Interviewer: What surface of the target does the binder cover?

Designer: A mostly helical face of a bacterial MmcQ/YjbR family DNA-binding protein, where hydrophobic side chains lie beside acidic ones. The binder is a nanobody. All structures and effects on binding here are computed, with nothing measured.

Interviewer: The target sequence is: MDGGLTSYDFRKSLPHLALSFPDATEQPHFEITSFRVGKKIFATLNADHNRATLLLPLLQQDAIVSLNPEAFSPVPNKWGTHGWTHVDLKQVKKGLLTDALEVAYTAVAPKKPTSATKSSKPTKSKAGRKS

The starting nanobody is: QVQLVESGGGSVQAGGSLRLSCAASGSISNFLIVGWFRQAPGKEREGVAALRGRSGYTYYADSVKGRFTVSLDNAKNTVYLQMNSLKPEDTALYYCAAISRVRDSGGGLRIELYWGQGTQVTVSA

Predicted structure:
Amino acid sequence: MDGGLTSYDFRKSLPHLALSFPDATEQPHFEITSFRVGKKIFATLNADHNRATLLLPLLQQDAIVSLNPEAFSPVPNKWGTHGWTHVDLKQVKKGLLTDALEVAYTAVAPKKPTSATKSSKPTKSKAGRKS
Amino acid sequence: QVQLVESGGGSVQAGGSLRLSCAASGSISNFLIVGWFRQAPGKEREGVAALRGRSGYTYYADSVKGRFTVSLDNAKNTVYLQMNSLKPEDTALYYCAAISRVRDSGGGLRIELYWGQGTQVTVSA
Repeated sequence: MDGGLTSYDFRKSLPHLALSFPDATEQPHFEITSFRVGKKIFATLNADHNRATLLLPLLQQDAIVSLNPEAFSPVPNKWGTHGWTHVDLKQVKKGLLTDALEVAYTAVAPKKPTSATKSSKPTKSKAGRKS
Repeated sequence: QVQLVESGGGSVQAGGSLRLSCAASGSISNFLIVGWFRQAPGKEREGVAALRGRSGYTYYADSVKGRFTVSLDNAKNTVYLQMNSLKPEDTALYYCAAISRVRDSGGGLRIELYWGQGTQVTVSA
């Protein structure tokens, strides 16, 4: 069993996880650090409050919040309806945090040339529209 | 394409047990997360139990800890939910769901969510 509850300090491990993704960067600002691919933010960390925020596609937000509502909740107001999701780093399990962070990163970083005729149809309201 | 097929639902008296099965068409180790959700009439859907496809790490909702066990049979490509000490509050439609990486034909990576059709569990007082 991996990912059991421990006294691990997710404030230190989350930056390593986020920066392990291709082309991910961090931009500290005050007590909040954003994690980005290019100009797009997929996660933030507020270390002083043991809180992260992830930008999750809405269907995955709903599923992940349902799995760990003690740690994951939509940000109140319109940001939550666009997929922004609070994570209480004292309550989250490492395995789920790692997976949720991958979901957030992947949703904003489609870095491949799209030359195929058919691809999965993204949700229009959250997918960027280019091409 | 991923298909998830649940089975094992039914009616049982409080205190009884049921075992749900979720047979997957793809290798479970290729999923990020596979697990069980439930929805009772008039309530929001909630997560019940899940496991990571590669590592087997498990998660349980507080309302089912100690009573439910999620497990994986790799040989059968099947996820199980063993439900013991059932309560009327456990009455719901139970769904298997998986979050998976999907590579489109252009090589782009997406995260997709797949649901089974659901199986009914009814617990009478």

Numbering runs sequentially along each chain, without an antibody scheme. Each mutant is compared with the reference, the best design so far. What does the binder substitution Y59->H do in CDR2?

Designer: It ranks lower, so the starting design remains the reference. Histidine keeps tyrosine's hydrogen bonds to target E70 and the L67 backbone, but packs against E70 instead of L67. Binder G47 also loses its backbone hydrogen bond to target S66. The smaller ring may fit this surface less well.

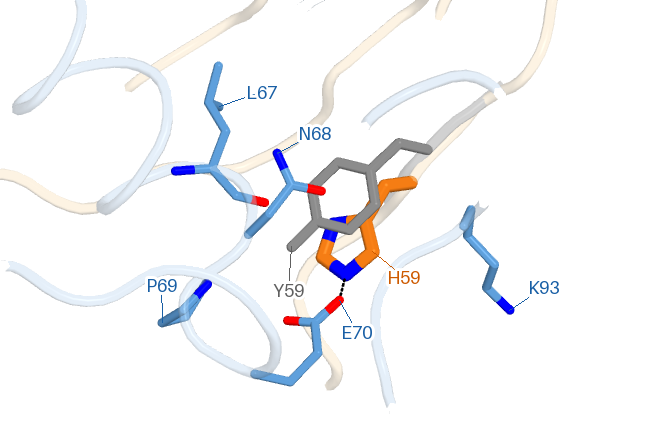
Y59->H near target L67, N68 and E70, with the old side chain gray, the new one orange and target residues blue. Only one of the repeated predictions is pictured each time, with dashes for its possible hydrogen bonds; the description keeps to bonds found in a majority of the models.

Interviewer: And E112->H, in CDR3?

Designer: Predicted binding is greatly reduced. The glutamate only grazes target Q60, yet with histidine the complex has no reliable placement. So slight a contact doesn't explain the drop.

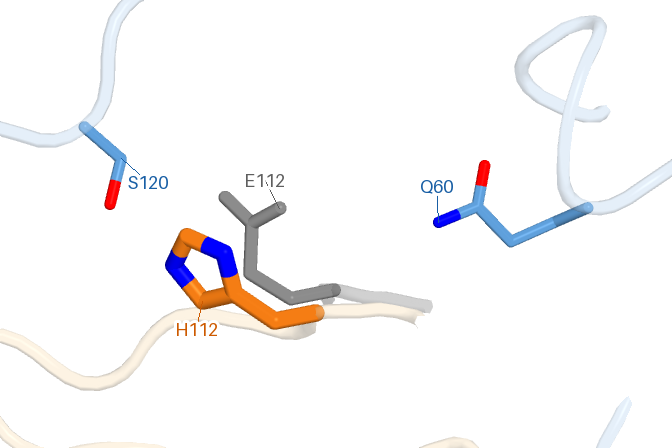
E112->H laid onto the reference pose, near target Q60 and S120.

Interviewer: What about S55->N with T58->I, both in CDR2?

Designer: This mutant ranks higher and becomes the reference. Serine brushes target D2, while asparagine has no lasting contact, and neither does either residue at 58. Nearby, binder R52 gains packing on target T98, and binder Y57 on target K94. The benefit may be indirect, through the loop's shape, and this mutant cannot separate the substitutions.

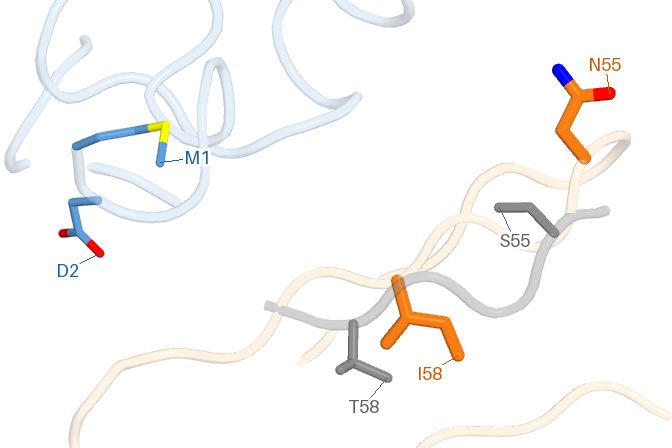
S55->N and T58->I, with target M1 and D2.

Interviewer: How does E112->Y fare?

Designer: It is far inferior by the score. Tyrosine, like glutamate, hardly reaches target Q60. Binder R110 gains packing on target K111, while binder R52 loses T98. Taken with histidine, this suggests that bulky rings suit the position poorly, though the contacts don't show why.

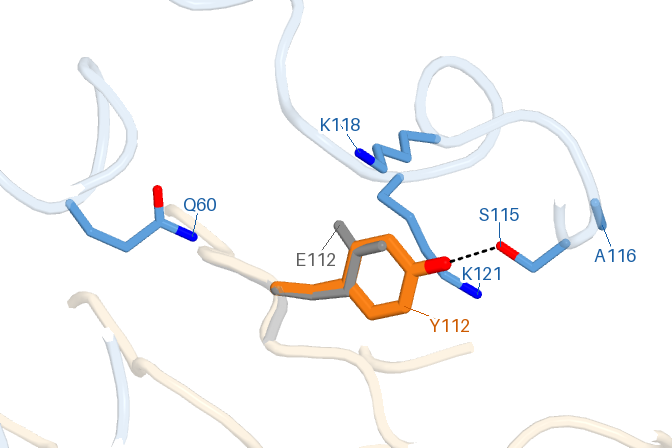
E112->Y with the old binder laid onto the new pose, near target Q60, S115 and K118.

Interviewer: Suppose Y59->F is combined with L109->D in CDR3.

Designer: The pair is predicted to bind worse. In the current reference, Y59 rests against target K93. Phenylalanine adds target L67 and L96, but the pose shifts. Leucine at 109 packs on target T106, whereas aspartate only skims T106 and K111. Either the missing hydroxyl or the new charge could be responsible.

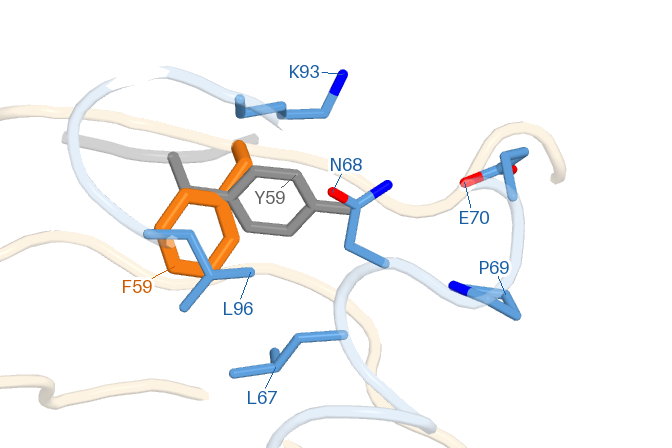
Y59->F near target L67, K93 and L96.

Interviewer: What happens with I33->K in CDR1?

Designer: Predicted binding is reduced. Isoleucine lies against target D99, so a positive charge might seem a natural partner. But the binder adopts a different pose, with lysine forming a salt bridge to target E70, packing on L67 and hydrogen bonding to its backbone. Those contacts apparently don't make up for the original arrangement.

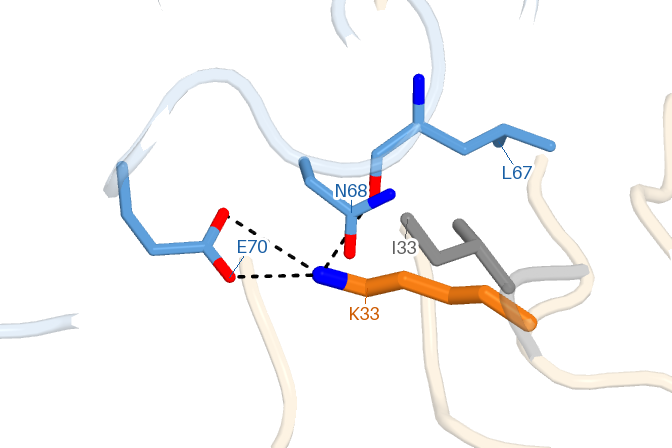
I33->K with the old binder laid onto the new pose, near target L67, N68 and E70.

Interviewer: And I99->F in CDR3?

Designer: It is superior by the score and is carried forward. Isoleucine packs on target Q60 and I64, and phenylalanine keeps both while reaching A63. The broad ring probably covers this largely nonpolar helical patch more fully, outweighing the loss of binder R52's contact with target T98.

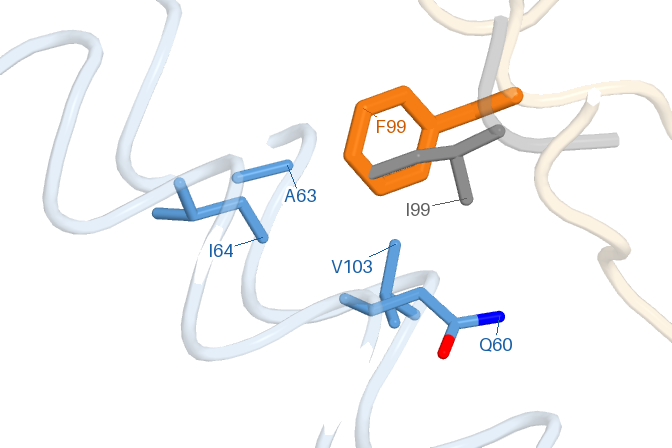
I99->F among target Q60, A63, I64 and V103.

Interviewer: What does I111->V do in the same loop?

Designer: Predicted binding is essentially unchanged, and the reference keeps isoleucine. Valine preserves the backbone hydrogen bond to target Q60 and the packing on V103 and T106. It gives up E102 but adds a backbone hydrogen bond to T106, while binder A50 loses target L67. Either branched hydrophobic residue seems adequate.

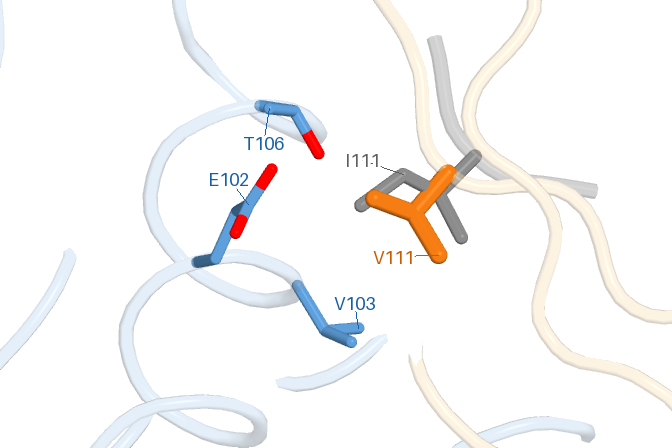
I111->V beside target E102, V103 and T106.

Interviewer: How about F99->L together with E112->I?

Designer: That mutant ranks much lower. Leucine holds target Q60 and I64 but loses A63, and isoleucine at 112 stays at the fringe of Q60. Binder F37 picks up target S66, and binder L113 picks up A63. Losing the ring is a plausible cause, but neither substitution is isolated.

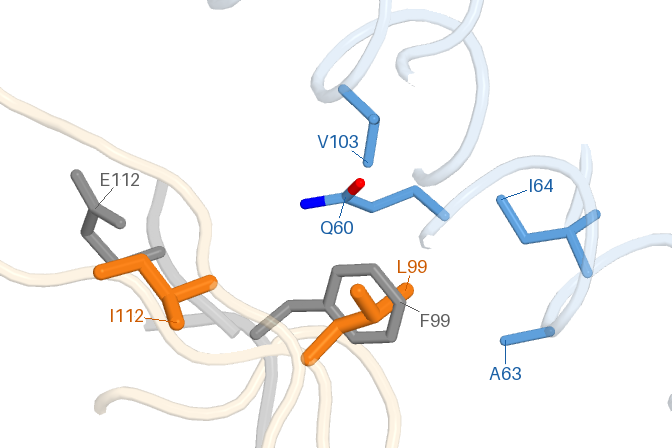
F99->L and E112->I, with target Q60, A63, I64 and V103.

Interviewer: What about L113->E in CDR3?

Designer: It is predicted to bind far worse. Leucine sits against target L59 and Q60, and with glutamate no dependable pose emerges. A carboxylate is costly to strip of water and probably makes a poor partner for L59.

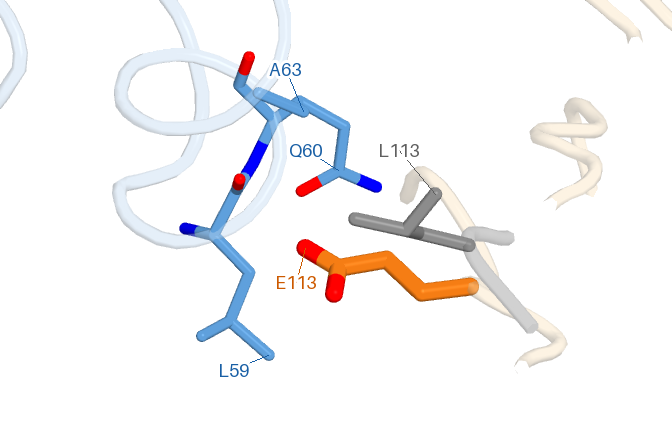
L113->E laid onto the reference pose, near target L59, Q60 and A63.

Interviewer: And L113->V?

Designer: Valine ranks lower than leucine, though the drop is smaller than with glutamate. It still contacts target L59 and Q60, and binder F37 gains target S66. The shorter side chain may pack less snugly, suggesting that reach matters along with hydrophobicity.

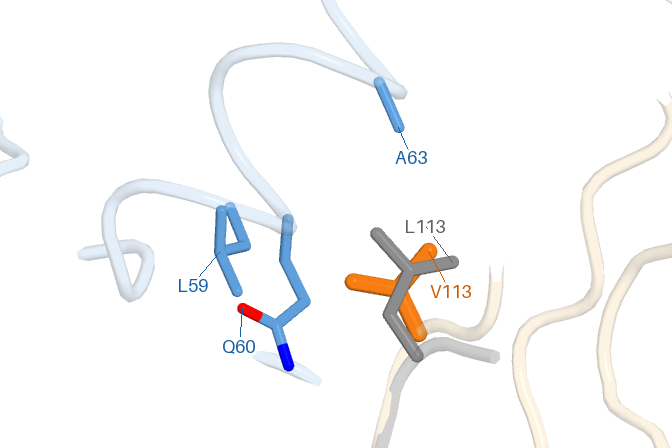
L113->V beside target L59, Q60 and A63.

Interviewer: What comes of L109->P with E112->I?

Designer: The ranking is about level, so neither is kept. Leucine and proline both lie at the edge of target T106 and K111, and 112 remains marginal to Q60. Since isoleucine is tolerated here, F99->L becomes the likelier cause of the earlier drop, unless proline is compensating.

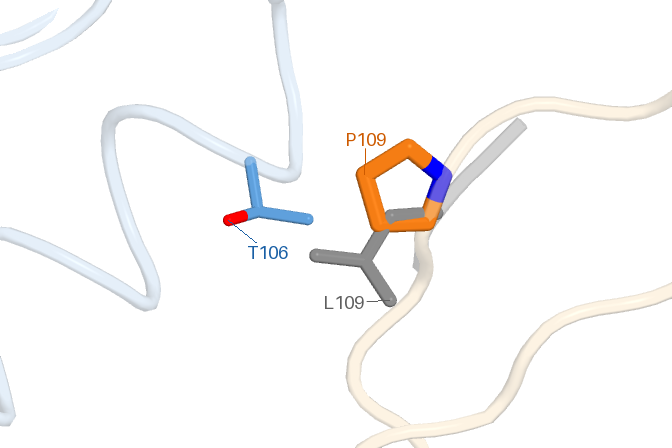
L109->P beside target T106.

Interviewer: What does R52->S do in CDR2?

Designer: Predicted binding is improved, making this the new reference. Arginine's packing and salt bridge with target D99 give way to a serine hydrogen bond to the same residue. Meanwhile, binder R54 gains salt bridges to target D99 and E102 and packs on T98. The small serine seems to make room for a better-placed arginine.

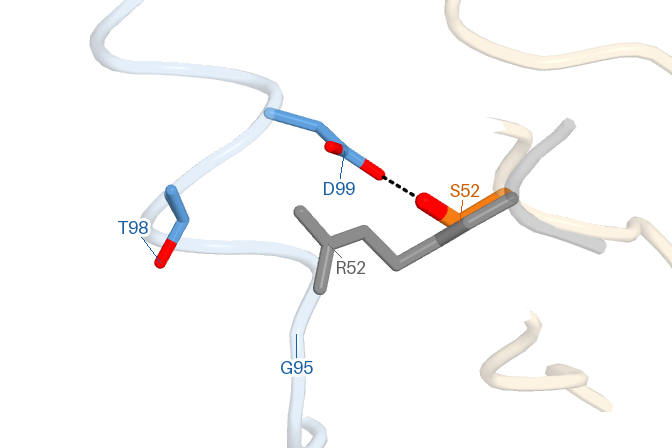
R52->S near target G95, T98 and D99.

Interviewer: And the reversion I58->T?

Designer: It makes no real difference to the ranking, and isoleucine stays. Neither residue has a persistent contact with the target. This hints that S55->N supplied the earlier gain, although the surrounding sequence has since changed.

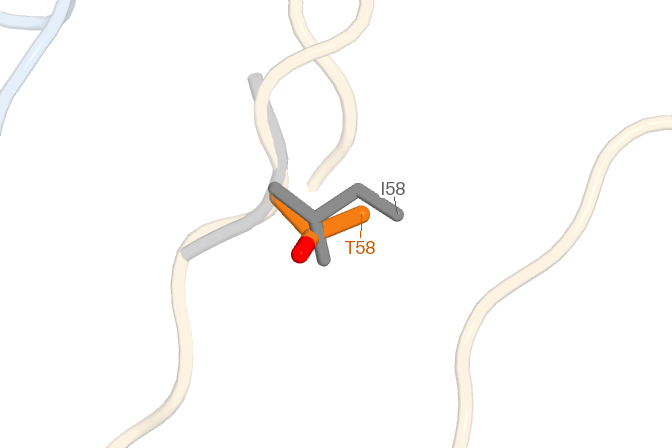
I58->T, with no target residue close enough to be drawn.

Interviewer: How does Y57->H in CDR2 fare with F99->R?

Designer: Predicted binding is sharply reduced. Tyrosine packs on target K94 and G95, while histidine finds no stable partner. Phenylalanine covers target Q60, A63, I64 and V103, but arginine ends up in a different pose, against P69 and hydrogen bonded to its backbone. A charge probably suits the nonpolar patch poorly, though either substitution could contribute.

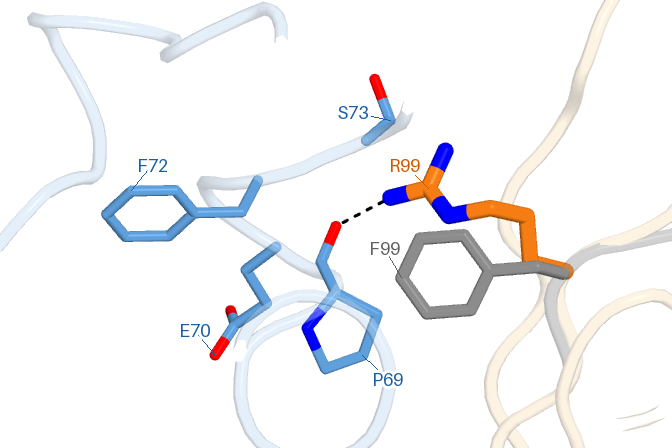
F99->R with the old binder laid onto the new pose, near target P69, E70 and F72.

Interviewer: Which design is best overall?

Designer: The one carrying R52->S, S55->N, T58->I and I99->F. It ranks far higher than the start, and its predicted interface is confident.

Its sequence is: QVQLVESGGGSVQAGGSLRLSCAASGSISNFLIVGWFRQAPGKEREGVAALSGRNGYIYYADSVKGRFTVSLDNAKNTVYLQMNSLKPEDTALYYCAAFSRVRDSGGGLRIELYWGQGTQVTVSA

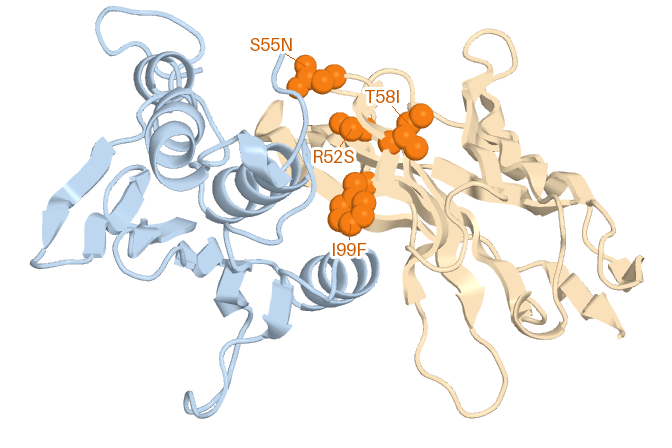
The whole final complex, with the target pale blue, the binder pale orange and side chains that differ from the start as orange spheres.

Interviewer: What does this target want from a binder?

Designer: The predictions favor hydrophobic cover for its helices: an aromatic ring at binder 99 over target Q60, A63, I64 and V103, leucine at 113 against L59, and isoleucine or valine at 111 against V103 and T106. Framework F37 and A50, never varied, cover target L67.

For the acidic D99 and E102, they favor a small hydrogen-bonding residue at binder 52, with arginines at 54 and 101 supplying salt bridges. Binder Y57 and Y59 lie along target K93 to L96, with Y59 also hydrogen bonding to D99.

Binder 58 is permissive. The predictions argue against lysine at 33, histidine at 59, glutamate or valine at 113, histidine or tyrosine at 112 and, less certainly, leucine or arginine at 99.